# A Helical Minibinder on an ACB Domain: Seventeen Variants

Target, an ACB domain-containing protein from *Aphanomyces*: MPPLEKDAFEEVVASHLSGWTPATTPSNADKLKLYALFKQGTVGDNKSSRPGVFDVAGRAKWDAWASKKGLTKQAAQEAYVAEIARQKSVYKSKL

Starting binder, a 68-residue helical minibinder: MSRADRAFFLYNVRLVRQQIEEARRRGGKGRSSEIAAFSAALDGMDMDEAMDAMFDLSMELEDELERR

Computed backbone of the complex, before any changes:
């Protein structure tokens, strides 16, 4: 599939997520990986301020997103779809 | 907002529901008042804020489940 077809990409991403409920809940590391690729693919490079030390989840999210700095939105979107496929294999699906 | 944004939010809602059910199966006290307060707080959020808050709740619940 050519990466220039944005509508097809968004449709594939939405379809894969909307029909998926993992049979077991993904680890927090895997949740953060998907979050980071989602943010990089939708927003781009993280330009926000790092949260305060008491916001543990906020800092983990910020760090994960920042670690993807430099990926184009297109590359991050492709990685996001591939990561969904990987997690479907690991965590399966509640049918 | 894109369909991808909404899909990711709803995905995290499904994870939270599953995690709450698992906590109940393990015999824990319900978190009904905390979940109700969280749901009320969502009314004041836009979708980006709501998605981040729902994602945070899923991480918090998973940390609690893993500590057992």
């Amino acid at each position: 599939m050519p990466p220039l077809e944005k509508d097809a990409f968004e449709e594939v991403v939405a379809s894969h997520l909307s029909g998926w409920t993992p049979a077991t809940t993904p680890s927090n590391a895997d949740k953060l990986k998907l979050y980071a690729l989602f943010k990089q693919g939708t927003v781009g490079d993280n330009k926000s301020s790092r949260p305060g030390v008491f916001d543990v989840a906020g800092r983990a999210k910020w760090d994960a997103w920042a670690s993807k700095k430099g990926l184009t939105k297109q590359a991050a979107q492709e990685a996001y779809v591939a990561e969904i496929a990987r997690q479907k294999s690991v965590y399966k699906s509640k049918l | 907002m894109s369909r991808a944004d909404r899909a990711f939010f709803l995905y995290n809602v499904r994870l939270v529901r599953q995690q709450i059910e698992e906590a109940r199966r393990r015999g824990g006290k319900g978190r009904s008042s905390e979940i109700a307060a969280f749901s009320a707080a969502l009314d004041g959020m836009d979708m980006d804020e709501a998605m981040d808050a729902m994602f945070d709740l899923s991480m918090e619940l998973e940390d609690e489940l893993e500590r057992r």

ACB domains are small helical folds known for binding acyl-CoA. Everything below is computed, not measured: a model predicted each interface and judged from it how binding should change. Whether any of these designs binds in reality is unknown.

The site on the target combined three kinds of surface. Its middle was greasy and partly aromatic, with L17, L34, Y35 and F38. Acidic E10 and E11 lay at one end, and lysines K31, K39 and K61 lined another side. A loop from S18 to S27 added exposed backbone and the ring of W20. The binder met this surface with helices 1 and 3. In helix 1, R3 paired with the target's E11, F8 sat in the greasy middle, and Y11 and R14 reached the loop. In helix 3, D52, F55 and D56 faced the lysine side, while M59, E62 and D63 lay near the target's N28.

## 1. D5L + F8D + K29G

Binding to the target after D5L + F8D + K29G was predicted to be much reduced. The binder's F8 had packed on the target's L17, L34, Y35 and F38; D8 kept only L17 and F38, and added a hydrogen bond to Y80. L5 still packed on the target's F38, as D5 had, and residue 29 had no steady contact either way. A likely contributor was the placing of a charge in a greasy pocket.

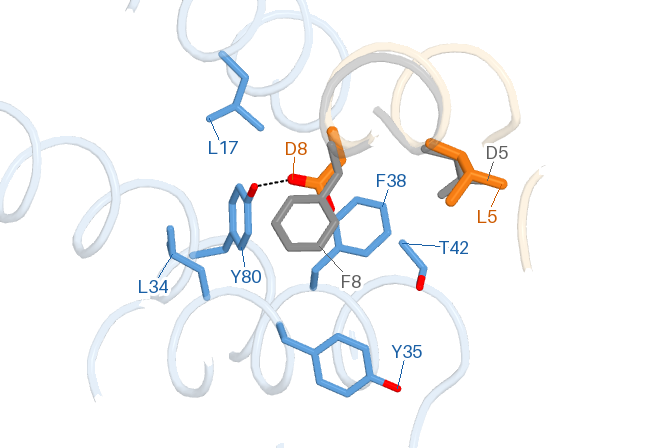
Close-up of F8D and D5L near target residues L17, L34, Y35, F38 and Y80, with the old side chains gray, the new ones orange and the target's residues blue. Here and below, any dashes link polar atoms that lie close in one sampled model; the text goes by what most predictions agree on, which may be fewer bonds.

## 2. A4Q + L15I + F55Y

For binding to the target, A4Q + L15I + F55Y was predicted to be strongly harmful. In the best design so far, still the start, A4 packed on the target's V13, L15 on P22 and P26, and F55 on K31, L32, Y35 and K61. The variant's predicted placement was too uncertain for its new contacts to be read. A4Q may have contributed by setting a larger, polar side chain against a valine, but the mutations were not separated.

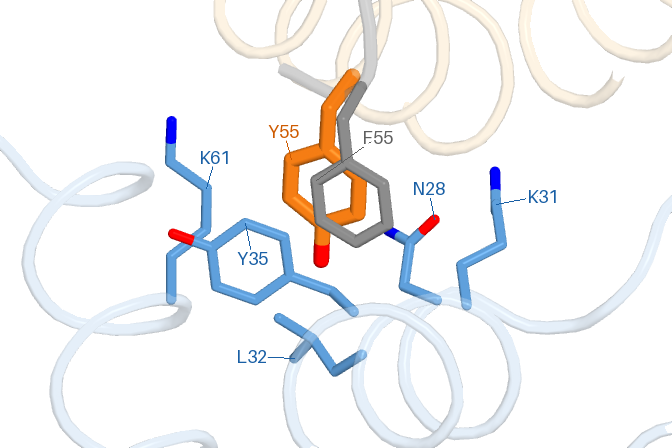
Close-up of F55Y with target residues K31, L32, Y35 and K61.

## 3. Y11L + R14K

Given Y11L + R14K, the variant was expected to fall far short of the best design so far. Y11 had packed on the target's L17, W20 and P22, while R14's side chain had hydrogen-bonded to T21 and to the backbone of L17 and W20. No reliable new arrangement emerged. Leucine has no aromatic ring, and lysine has fewer hydrogen-bonding groups than arginine, so either loss may have mattered.

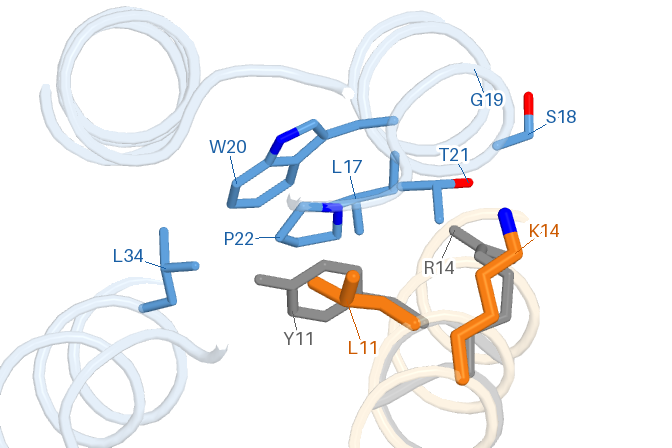
Close-up of Y11L and R14K with target residues L17, W20, T21 and P22.

## 4. D52H + E62A

The pair D52H + E62A was predicted to disfavor complex formation strongly. D52 had formed a salt bridge with the target's K61 and a hydrogen bond to Y35; E62 had packed on T25 and N28. The model could not settle the altered binder on the target. Histidine lacks the negative charge that had faced K61, a plausible part of the loss, though E62A was not tested apart from it.

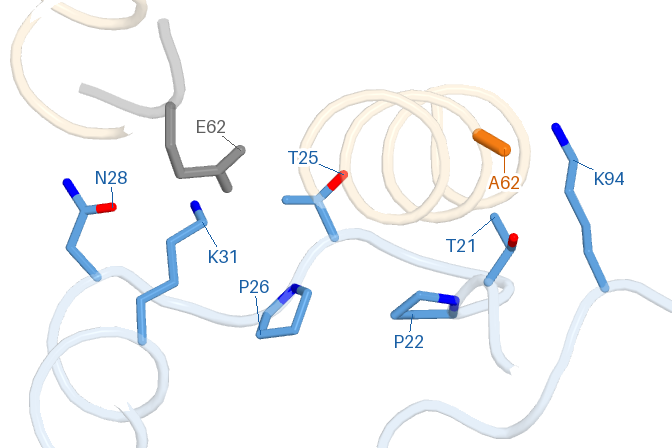
Close-up of E62A with target residues T25, N28 and K94.

## 5. E21Y + M59V

Under E21Y + M59V, the predicted affinity moved sharply downward. E21 had made only marginal contact with the target's K94. M59 had been more involved, packing on N28 and L32 while its backbone hydrogen-bonded to N28. The new contacts could not be trusted. Valine is shorter than methionine and may have filled this spot less well.

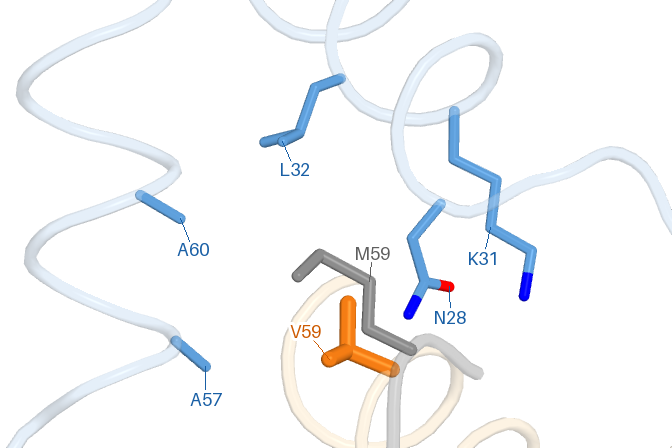
Close-up of M59V with target residues N28, K31, L32 and A57.

## 6. Y11F + M51D + F55Y

Status of Y11F + M51D + F55Y: predicted affinity greatly diminished versus the best design so far. Before the change, Y11 packed on the target's L17, W20 and P22, M51 on Y35 and F38, and F55 on K31, L32, Y35 and K61. The predicted pose was again unreliable. M51D, which put a charge against two aromatic residues, was a reasonable suspect, but only one of three.

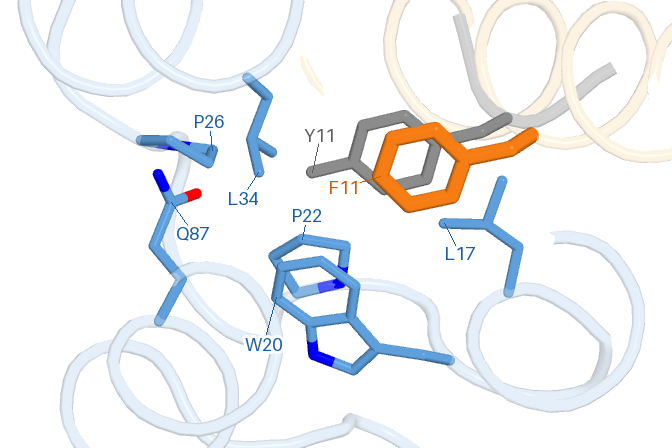
Close-up of Y11F with target residues L17, W20, P22 and L34.

## 7. A7R + F8L + L15V

Binding to the target after A7R + F8L + L15V was predicted to be much reduced. A7 had packed on the target's A14 and L17, F8 on L17, L34, Y35 and F38, and L15 on P22 and P26. What replaced these contacts could not be determined. Arginine is far bulkier than alanine and carries a charge, which may have suited the greasy surface poorly; F8L also removed an aromatic ring.

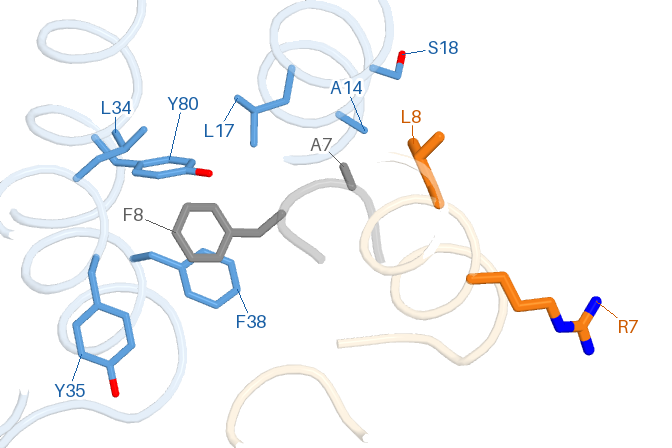
Close-up of F8L and A7R with target residues A14, L17, L34, Y35 and F38.

## 8. R14Q + L15N + Q18S

For binding to the target, R14Q + L15N + Q18S was predicted to be strongly harmful. R14's hydrogen bonds to T21 and to the backbone of L17 and W20 gave way to packing on T21 alone. N15 packed on T25 instead of P22 and P26. S18 hydrogen-bonded to K94, replacing Q18's bonds to T25 and the backbone of P22. E62 of the binder also lost its packing on T25. The shorter polar side chains probably held the target's loop less fully.

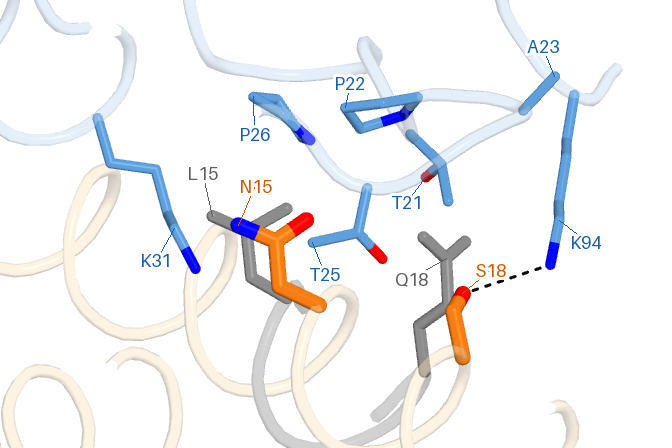
Close-up of Q18S and L15N with target residues P22, T25, P26 and K94.

## 9. D52E + E62K

Given D52E + E62K, the variant was expected to surpass the best design so far in binding the target. E52 kept the hydrogen bond to Y35 and the salt bridge with K61, packed on Y35, and added a salt bridge with K39. K62 hydrogen-bonded to the backbone of T25 and still packed on N28. Q19 of the binder gained a hydrogen bond to K31. Glutamate keeps aspartate's charge on a longer side chain, which probably suited the two lysines. Both mutations were carried forward.

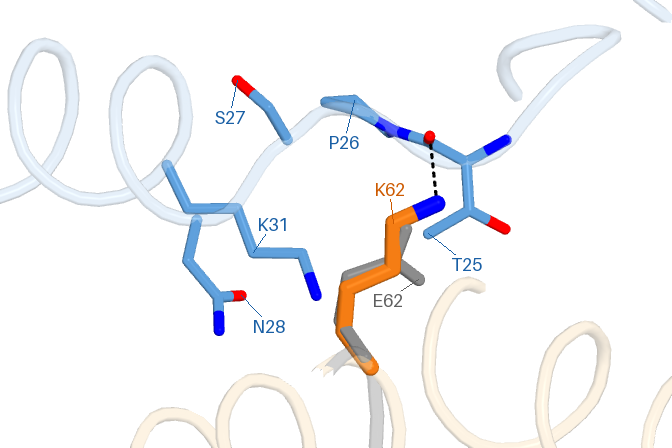
Close-up of E62K with target residues T25, S27, N28 and K31.

## 10. R14Y + Q18F

The pair R14Y + Q18F was predicted to disfavor complex formation strongly. Y14 only grazed the target's L17, W20 and P22, and R14's hydrogen bonds were gone. F18 packed on T25 but could not replace Q18's hydrogen bonds to T25 and the backbone of P22. Aromatic bulk apparently did not make up for the lost polar contacts.

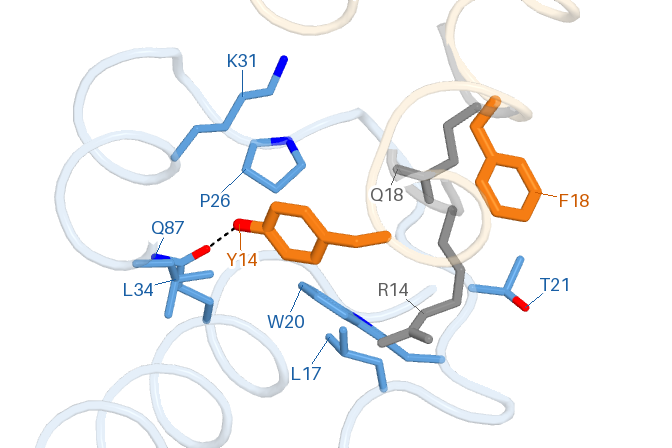
Close-up of R14Y and Q18F with target residues L17, W20, T21 and P26.

## 11. F8H + M59I

Under F8H + M59I, the predicted affinity moved sharply downward. F8 had packed on the target's L17, L34, Y35 and F38; M59 had packed on N28, L32 and A57, with its backbone bonded to N28. No dependable pose was found. Histidine is aromatic but more polar than phenylalanine, which may have been a poor match for the greasy pocket.

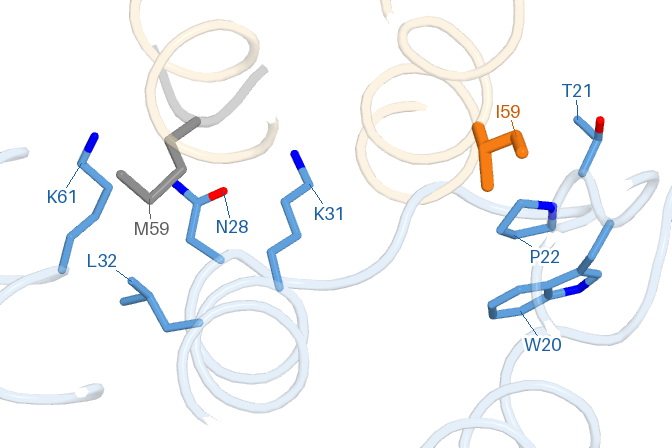
Close-up of M59I with target residues N28, K31 and L32.

## 12. S58Y + M59Y

Status of S58Y + M59Y: predicted affinity greatly diminished versus the best design so far. S58 had hydrogen-bonded to the target's K31 through both side chain and backbone, beside M59 and its contacts with N28, L32 and A57. The variant's contacts remained unresolved. Two neighboring bulky rings may have been too large for this part of the interface.

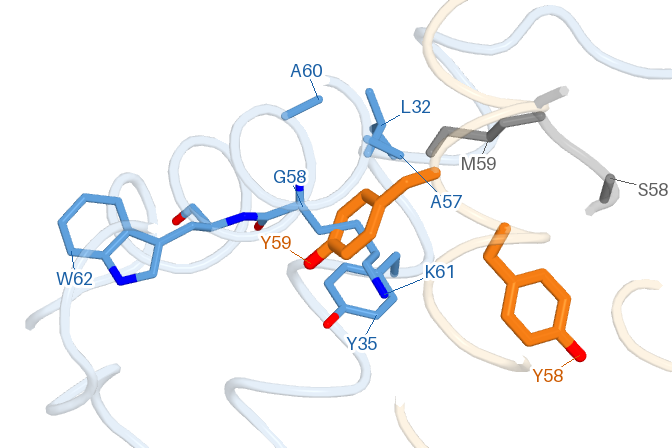
Close-up of M59Y and S58Y with target residues L32, Y35, A57 and K61.

## 13. M1S + R3K + Y11F

Binding to the target after M1S + R3K + Y11F was predicted to be improved. The backbone of S1 hydrogen-bonded to E10, where M1 had made no steady contact. K3 kept the salt bridge with E11 and packed on E10 and E11, giving up R3's packing on A14. F11 packed on L17, W20 and P22 just as Y11 had, so the tyrosine's hydroxyl was apparently dispensable. D5 lost its packing on the target's F38. All three mutations were carried forward, joining D52E and E62K.

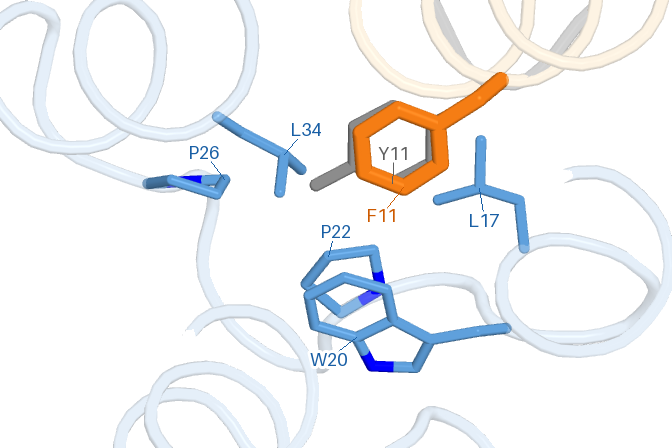
Close-up of Y11F with target residues L17, W20, P22 and P26.

## 14. D5L + I20A + F38L

For binding to the target, D5L + I20A + F38L was predicted to be strongly harmful. L5 packed on the target's F38, which D5 had only grazed. The binder's own I20 and F38 touched nothing on the target before or after. Elsewhere, K3 lost its salt bridge with E11 and F8 its packing on L34, while R14 exchanged a hydrogen bond to the backbone of W20 for one to S18, and E22 gained one to T25. These shifts do not fully explain so large a drop; smaller greasy side chains at 20 and 38 may have weakened the binder's own packing.

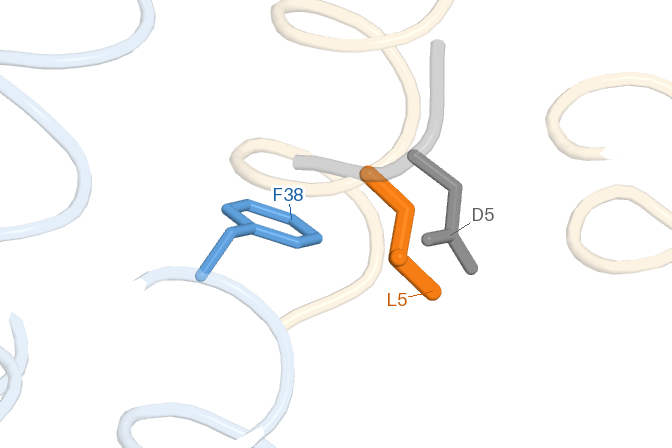
Close-up of D5L with target residue F38.

## 15. R14Q + Q18S + F55M

Given R14Q + Q18S + F55M, the variant was expected to fall plainly short of the best design so far. Q14 bonded to and packed on T21, but lost R14's bonds to the backbone of L17 and W20. S18 made only slight contact with T25 and K94. M55 kept K31, L32 and Y35 but lost K61. New contacts from Q19, M51 and M59 did not offset this, perhaps because the shorter side chains at 14 and 18 reached less of the loop.

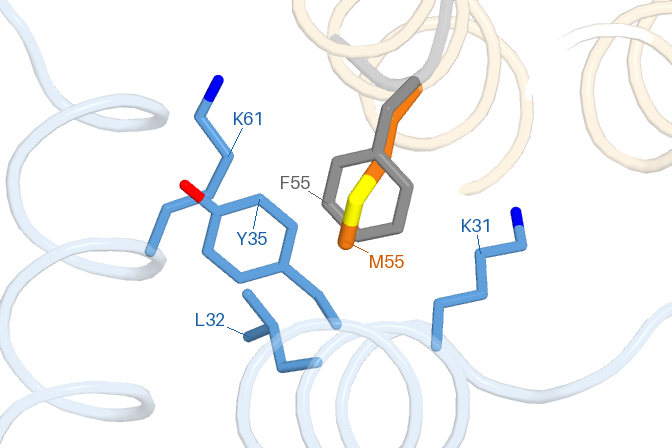
Close-up of F55M with target residues K31, L32, Y35 and K61.

## 16. L10E + Q18M

The pair L10E + Q18M was predicted to leave complex formation about unaffected. Residue 10 had no steady target contact in either form. M18 packed on P22, T24 and T25, replacing Q18's packing on T21 and its hydrogen bond to the backbone of P22. Greasy contact may have compensated for the lost polar one. With no clear gain, neither mutation was carried forward.

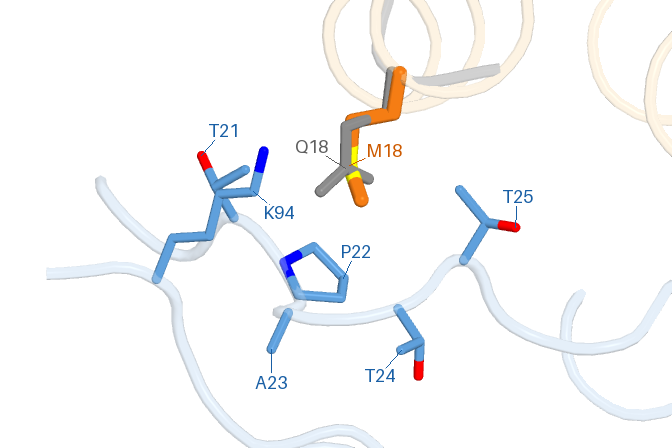
Close-up of Q18M with target residues T21, P22, T24 and T25.

## 17. K3R + R14Q

Under K3R + R14Q, the predicted affinity moved sharply downward. K3 had packed on E10 and E11 and bridged to E11; R14 had bonded to the backbone of L17 and W20. The new pose could not be read with confidence. Arginine keeps the positive charge at position 3 and had served there in earlier designs, so R14Q was the likelier cause, though it was not isolated.

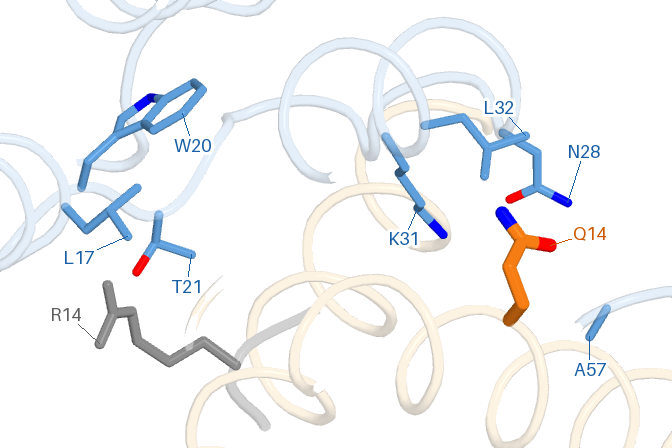
Close-up of R14Q with target residues L17, W20 and T21.

## The final design

The best design overall was the one from the thirteenth variant, carrying M1S, R3K, Y11F, D52E and E62K. It was predicted to bind far better than the start.

Final binder: SSKADRAFFLFNVRLVRQQIEEARRRGGKGRSSEIAAFSAALDGMDMDEAMEAMFDLSMELKDELERR

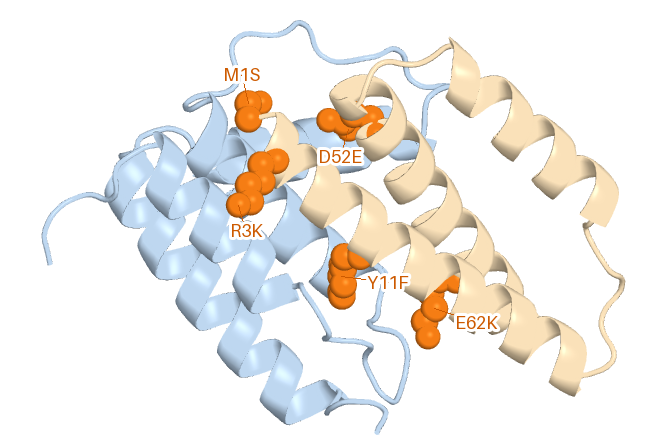
The whole final complex, with the target pale blue, the binder pale orange and the side chains that differ from the start as orange spheres.

## What this target wants from a binder

The predictions favor a binder that matches each part of the surface in kind. At position 8, phenylalanine suits the pocket of L17, L34, Y35 and F38; variants with aspartate, leucine or histidine there all fell, though always alongside other mutations. Position 11 favors an aromatic ring against L17, W20 and P22, and needs no hydroxyl.

Position 14 favors arginine, whose side chain bonds to the loop's backbone. Every variant replacing it, with lysine, glutamine or tyrosine, fell, but never with that mutation alone. Position 18 seems more forgiving, since methionine was tolerated.

Charge should oppose charge: a positive residue at 3 for E11, and an acid at 52, preferably glutamate, for K39 and K61. Lysine at 62 came with a gain, but only together with D52E. F55 and M59 are best kept, as no replacement tried there came with a gain.

The things to avoid are charge in the greasy middle, bulk at 58 and 59, and trimming the binder's own greasy residues, with the caution that most of these mutations were tested only in company.